Substitutions in a minibinder against a Streptomyces pyridoxamine 5'-phosphate oxidase family protein

Target sequence: MGERVNVEGLLLTTRCLRLLATARVGRIVHTHHALPAALPVPFCLDADFTVVVRTSAESRLAGAIDRAVVAFQADEVDPAERSGWSVVVTGRATAVTDPAEHRRLSRTGPCSWRASCHDIFFRIEPELITGSELGARRVLHDARRMS

Starting binder sequence: QFFSFELILALLDRIARRFPRNPAARRFAARLQRKMRRYARRSKDGGGNADRARRQRRERLEILYDILDFVEHVEANQDQ

Structure prediction before any mutation:
């Protein structure tokens, strides 16, 4: 039995990616001492569909997530209008070690919370994308990479 | 990958079949398929590794956004 093209899922994944592209800050969720931990981070969606986050080399986050599976969440919510969206990307986080990529991301990637020459970028390869829109009748669906 | 060339081609075929009484859907699918074939030919002509891969993924994302825009437009008008 071959793989089926899931049109609805692919379109909803595309919508999640479009929504992520409008935001600049999200949260990484990871495990710290067997407990969940969440930290806000600046991010952008890179052209390769990966989530790129920026953190300090001295951050506890930098040591905790390299080569680990994490969840990344971003949202925009207006409580007064009862509208907004939330998207979660789950996947493996990998430190950006290529100097050319580091220079590119420093210029055009996520904004720094602080001016620092010691920033580290992590790239999260999406394995699962889920999302929802507040005020819509339909929930965005999971999209999973097939590899 | 999430959005391989083959997967997007299959999506375009499904779009054309999903709106069989809308001739614009067939024209849209054909136009986007031709655009994808042009991108595929340029990708085979060489160039830098990381920059080429990034360009190809951006091209596919642009096509996916065009598909999303089209489907949302058609669905908004189906109540007519």
């Amino acid at each position: 039995m071959g793989e089926r093209v899931n049109v609805e899922g692919l379109l909803l994944t595309t919508r999640c990616l479009r929504l992520l592209a409008t935001a600049r800050v999200g949260r990484i969720v990871h495990t710290h001492h067997a407990l969940p931990a969440a930290l806000p981070v600046p991010f952008c969606l890179d052209a390769d569909f990966t989530v790129v986050v920026r953190t300090s080399a001295e951050s506890r986050l930098a040591g905790a997530i390299d080569r680990a599976v994490v969840a990344f969440q971003a949202d925009e919510v207006d409580p007064a209008e009862r509208s907004g969206w939330s998207v979660v990307v789950t996947g493996r986080a990998t430190a950006v070690t290529d100097p050319a990529e580091h220079r590119r991301l420093s210029r055009t990637g996520p904004c720094s919370w602080r001016a620092s020459c010691h920033d580290i970028f992590f790239r999260i390869e999406p394995e699962l994308i889920t999302g929802s829109e507040l005020g819509a009748r339909r929930v965005l669906h999971d999209a999973r990479r097939m590899s | 990958q999430f959005f391989s060339f083959e997967l997007i081609l299959a999506l375009l075929d499904r779009i054309a079949r999903r709106f069989p009484r809308n001739p614009a859907a067939r024209r849209f699918a054909a136009r986007l398929q031709r655009k994808m074939r042009r991108y595929a030919r340029r990708s085979k002509d060489g160039g830098g590794n990381a920059d080429r891969a990034r360009r190809q993924r951006r091209e596919r994302l642009e096509i996916l956004y065009d598909i999303l825009d089209f489907v949302e437009h058609v669905e908004a008008n189906q109540d007519q």

The target, possibly one domain of a larger protein, offers a largely helical site. Its Val7, Leu10, Leu11, Thr13, Thr14 and Leu17 form a mostly nonpolar surface, extended by Val5 in a loop and Phe49 in a strand. Charged residues, including Arg4, Glu8, Arg15, Arg18 and Asp48, border it. The 80-residue binder meets this site with its N-terminal loop and its first and third helices. All structures and outcomes described here are predicted by a model, and none comes from experiment. Substitutions are always in the binder, and each round is compared with the best design so far.

1. Phe3Trp, Ala10Val, Leu11Val and Leu61Ala together rank far worse than the starting design. The original side chains all touch nonpolar target residues, with binder Phe3 alone spanning the target's Leu10, Thr13, Leu17 and Phe49. The variant has no reliable docked position, so the loss cannot be traced to one substitution.

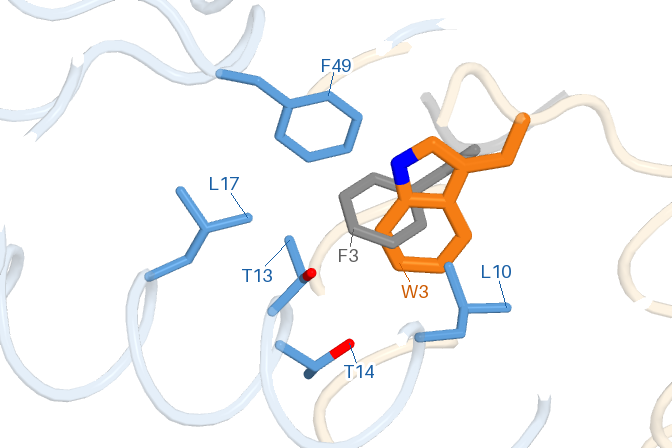
Phe3Trp, overlaid on the earlier pose near target Leu10, Thr13, Leu17 and Phe49, with the old side chain gray, the new one orange and target residues blue. Dashes in these pictures mark polar contacts in a single prediction; the text follows the consensus of the predictions, so the two can differ.

2. Leu61Thr alone scores far below the starting design. Leucine at this third-helix position rests against target Phe49, whereas with threonine the binder cannot be placed with confidence. A shorter side chain bearing a hydroxyl is probably a poor partner for this nonpolar patch.

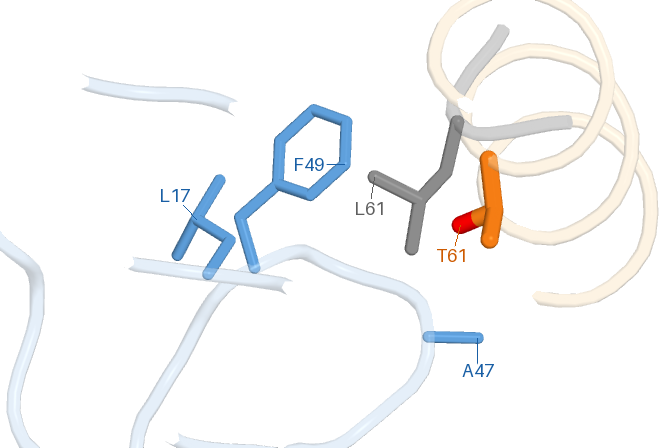
Leu61Thr, superimposed on the earlier pose beside target Leu17, Ala47 and Phe49.

3. With Arg54Asp, Leu61Phe and Leu68Asp, the design ranks far worse. Beforehand, binder Arg54 pairs with target Glu101, Leu61 touches target Phe49, and Leu68 lies across target Thr14, Arg15 and Arg18. No dependable pose emerges afterwards. Charge reversal, added bulk and lost nonpolar packing are all possible causes.

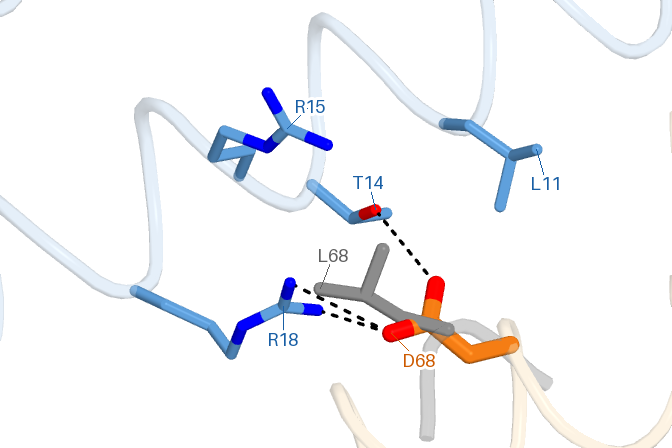
Leu68Asp with target Leu11, Thr14, Arg15 and Arg18.

4. Phe2Met, Phe3His and Tyr65Phe rank worse as a group. The two loop phenylalanines cover target residues including Thr13, Leu17 and Ile129, but neither replacement holds a steady contact. Binder Phe65 still lies against target Thr14 and Arg18, though without the backbone hydrogen bond to the latter. The lost loop contacts seem the likelier cause.

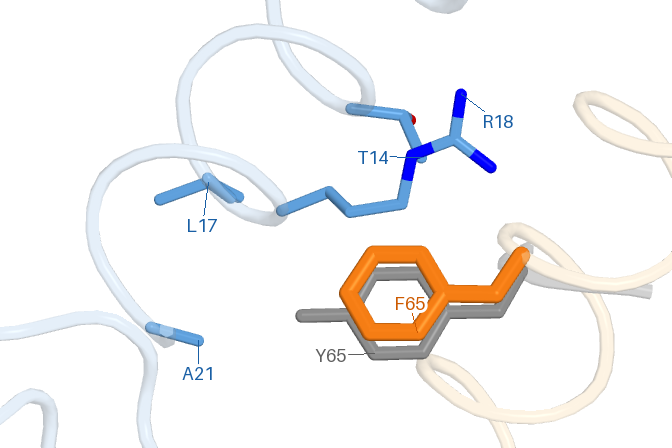
Tyr65Phe among target Thr14, Leu17, Arg18 and Ala21.

5. Leu61Ile scores above the starting design and becomes the best design so far. Isoleucine keeps the contact with target Phe49 and adds target Leu17. Nearby, binder Leu64 gains target Thr14 and binder Tyr65 gains target Phe49, although binder Phe3 leaves that ring and binder Arg18 loses its salt bridge to target Glu8. Since threonine is also beta-branched, the benefit probably comes from that shape combined with a larger, wholly nonpolar side chain.

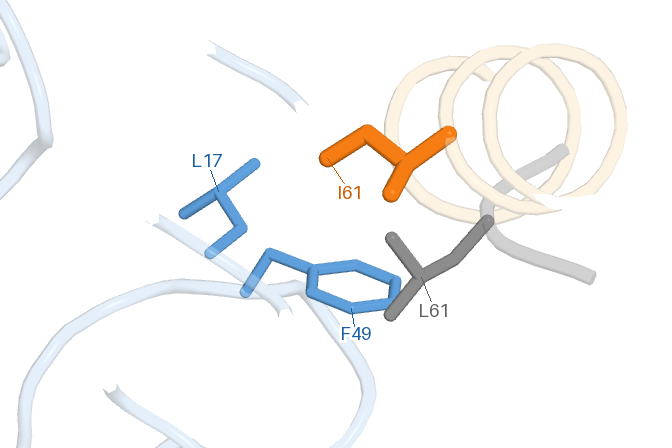
Leu61Ile next to target Leu17 and Phe49.

6. Arg58Tyr ranks worse than the best design so far. Both side chains touch target Phe49, and binder Arg18 even recovers its salt bridge to target Glu8. The contacts do not account for the decline.

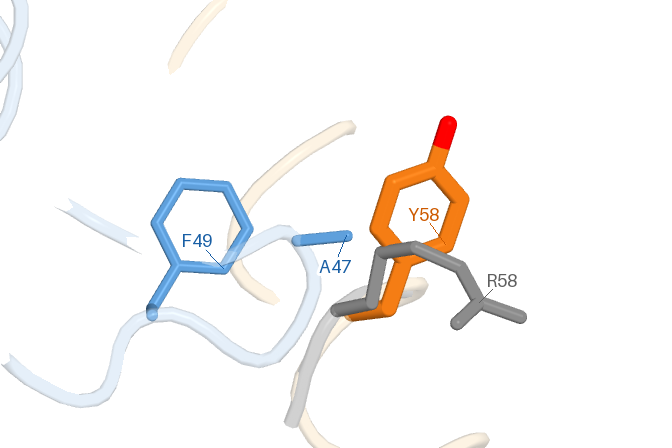
Arg58Tyr beside target Ala47 and Phe49.

7. Leu7Ile also scores below the best design so far. In the first helix, leucine only grazes target Val5 and Leu10, while isoleucine settles against that same Leu10. The firmer contact leaves the drop unexplained.

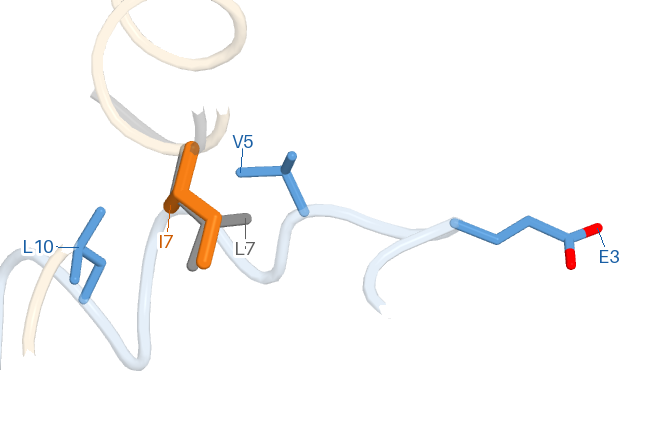
Leu7Ile near target Glu3, Val5 and Leu10.

8. Ala10Asp, Leu11Phe and Arg14Gln rank far worse, despite several new contacts. Binder Asp10 exchanges packing against target Val5 for a salt bridge with target Arg4. Binder Phe11 adds target Leu10, and Gln14 hydrogen-bonds to the backbone of target Val5. Crowding by the ring or the cost of desolvating the aspartate may outweigh these gains, but neither is tested separately.

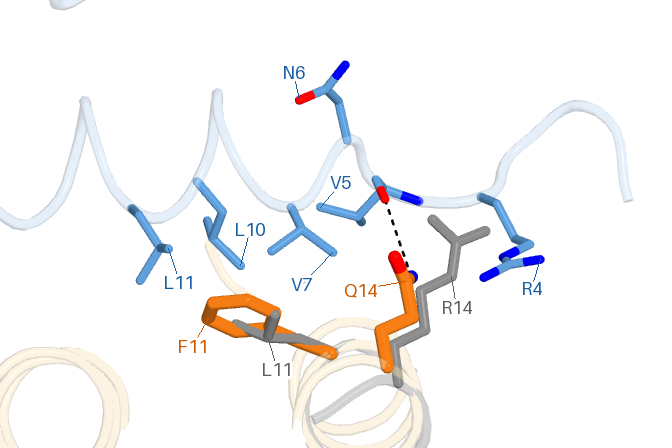
Leu11Phe and Arg14Gln facing target Arg4, Val5, Val7, Leu10 and Leu11.

9. The combination of Arg14Gln, Arg17Glu and Tyr65Phe ranks better, and all three are carried forward. Binder Gln14 extends its packing from target Val7 to target Arg4 and Val5. Binder Glu17 forms a salt bridge with target Arg4, where arginine had no steady contact. Binder Phe65 adds target Leu17 to the tyrosine's contacts, and binder Arg18 again pairs with target Glu8. Removing two positive charges near a target arginine plausibly helps, though the credit belongs to the group.

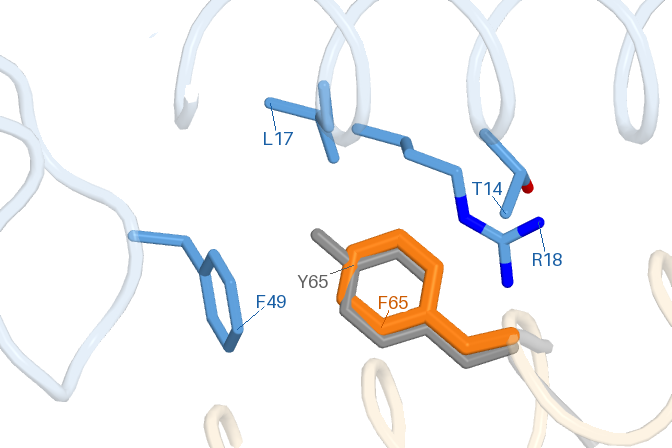
Tyr65Phe with target Thr14, Leu17, Arg18 and Phe49.

10. Ile15Leu, Glu17Asp and Leu68Val score below the new best design. Position 15 loses its faint contact with target Val7, Asp17 lacks the salt bridge to target Arg4, and Val68 keeps target Leu11 and Thr14 but misses target Arg15. Aspartate and valine are each a carbon shorter than the residues they replace, which suggests that reach matters.

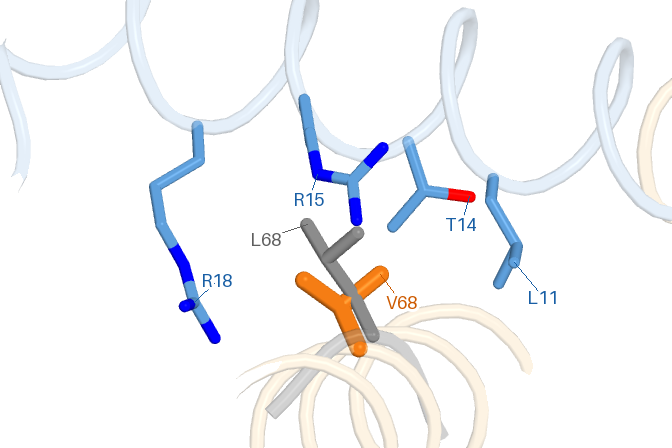
Leu68Val opposite target Leu11, Thr14, Arg15 and Arg18.

11. Ala50Arg ranks about level with the best design so far and is not adopted. Alanine has no lasting contact, whereas arginine pairs with target Asp98, and binder Arg54 gains a pairing with target Glu101. These peripheral salt bridges may add little because water competes for them.

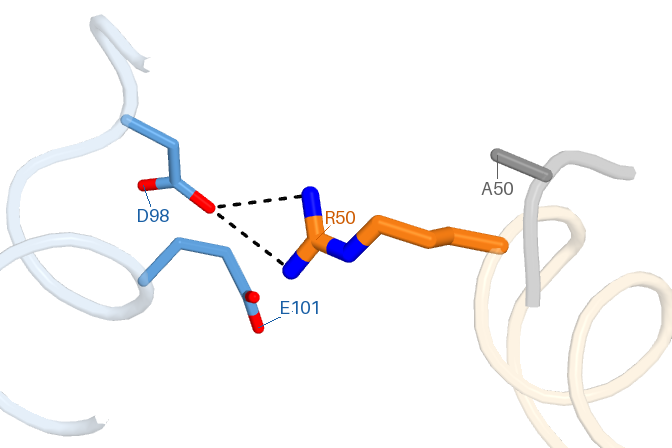
Ala50Arg near target Asp98 and Glu101.

12. Glu6Ser, Leu7Glu, Leu68Tyr and Glu75Phe score far below the best design so far. Positions 6 and 75 have no steady contacts before or after, and Glu7 only brushes target Val5, against which leucine packs. Binder Tyr68 retains leucine's partners, but binder Val71 loses target Leu11 and binder Glu72 loses its salt bridge to target Arg15. The larger ring may push this end of the helix away.

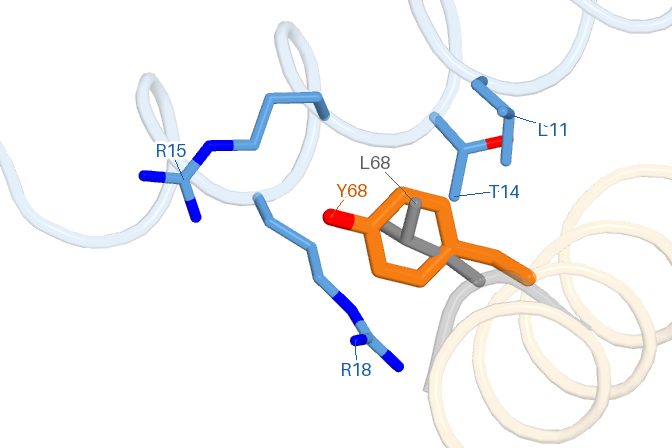
Leu68Tyr against target Leu11, Thr14, Arg15 and Arg18.

13. Leu11Ala, Arg58Leu, Leu64Glu and Glu75Gly rank far worse, and the model finds no convincing pose. In the parent design, binder Leu11 covers target Val7 and Leu10, Arg58 touches target Ala47, and Leu64 meets target Thr14. Truncating one leucine and replacing another with a charge could each undermine the central packing.

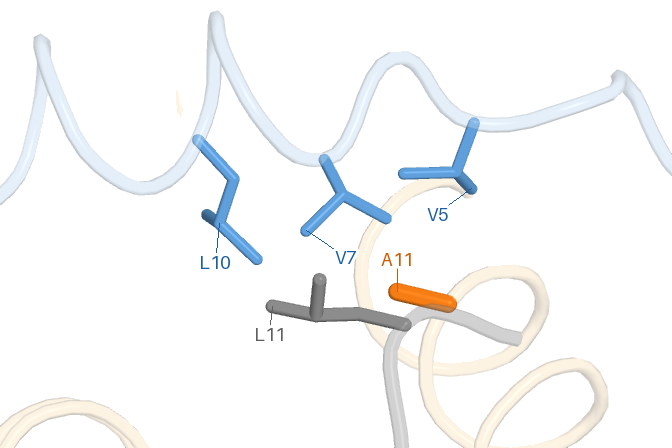
Leu11Ala by target Val5, Val7 and Leu10.

14. The set Leu7Glu, Arg18Phe, Leu64Arg and Asp69Tyr likewise ranks far worse, with its placement uncertain. It puts charges where leucines meet target Val5 and Thr14. It also removes two salt bridges, from binder Arg18 to target Glu8 and from binder Asp69 to target Arg18. Any of these changes could contribute.

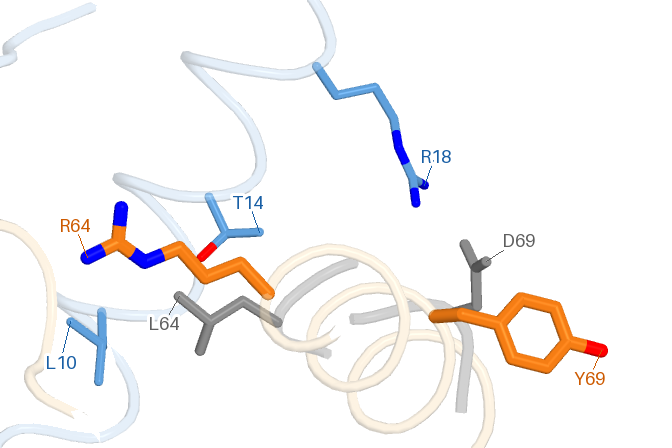
Leu64Arg and Asp69Tyr, overlaid on the earlier pose near target Leu10, Thr14 and Arg18.

15. Leu7Ile, Pro20Ala, Ala50Arg and Leu64Met score above the best design so far, and all four are kept. Binder Met64 retains target Thr14 and extends to target Leu10, while position 7 shifts from target Val5 to Leu10. Positions 20 and 50 make no steady contact before or after. Neither Leu7Ile nor Ala50Arg helps alone in earlier designs, so methionine's longer reach is a plausible contributor, but an effect of Ala20 or of the combination remains possible.

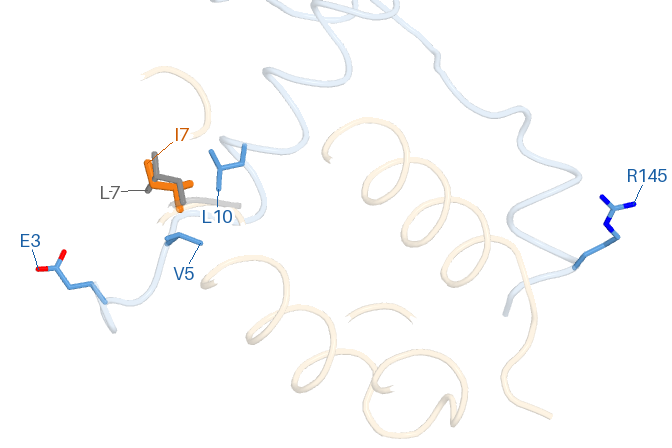
Leu7Ile among target Glu3, Val5, Leu10 and Arg145.

16. Ala10Asp, Met64Leu and Asp79Ala rank worse and are dropped. Binder Asp10 gains a salt bridge to target Arg4 and a hydrogen bond to the backbone of target Val5, but binder Ile7 moves from target Leu10 to Val5, and binder Leu11 loses that valine. Position 64 keeps its partners, and position 79 has none. As in round 8, aspartate at position 10 may cost more than its salt bridge returns, though again it is not isolated.

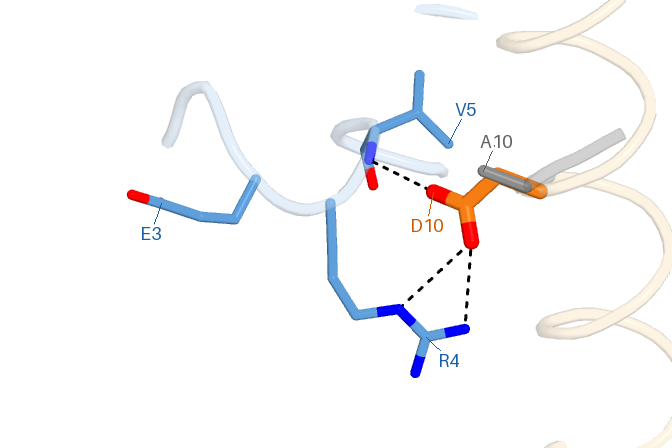
Ala10Asp beside target Glu3, Arg4 and Val5.

The best design overall comes from round 15. It ranks far better than the start, and its interface is predicted with confidence. It carries Leu7Ile, Arg14Gln, Arg17Glu, Pro20Ala, Ala50Arg, Leu61Ile, Leu64Met and Tyr65Phe.

Final binder sequence: QFFSFEIILALLDQIAERFARNPAARRFAARLQRKMRRYARRSKDGGGNRDRARRQRRERIEIMFDILDFVEHVEANQDQ

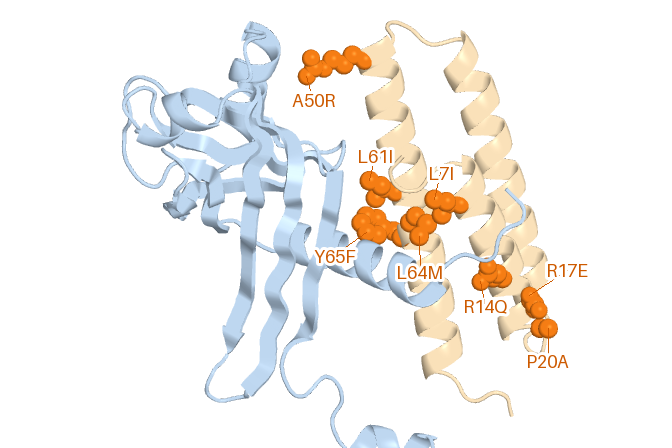
The final complex, with the target pale blue, the binder pale orange and side chains that differ from the start as orange spheres.

The predictions favor a binder that covers the target's nonpolar surface with closely fitted side chains. The clearest preference is for isoleucine at binder position 61, against target Leu17 and Phe49. Around it, the favored design places Met64, Phe65, Leu68 and Val71 along the target helix, Phe2 and Phe3 over target Thr13, and Leu11 and Gln14 against target Val5 and Val7. At the rim, it matches charges, pairing binder Glu17, Arg18, Asp69 and Glu72 with target Arg4, Glu8, Arg18 and Arg15, respectively.

The predictions disfavor threonine at binder position 61 and tyrosine at 58. On weaker evidence from grouped substitutions, they also disfavor charges at 7, 10, 64 and 68, markedly smaller or larger side chains at 11 and 68, and replacement of the loop phenylalanines. An extra salt bridge or contact does not by itself ensure a better ranking.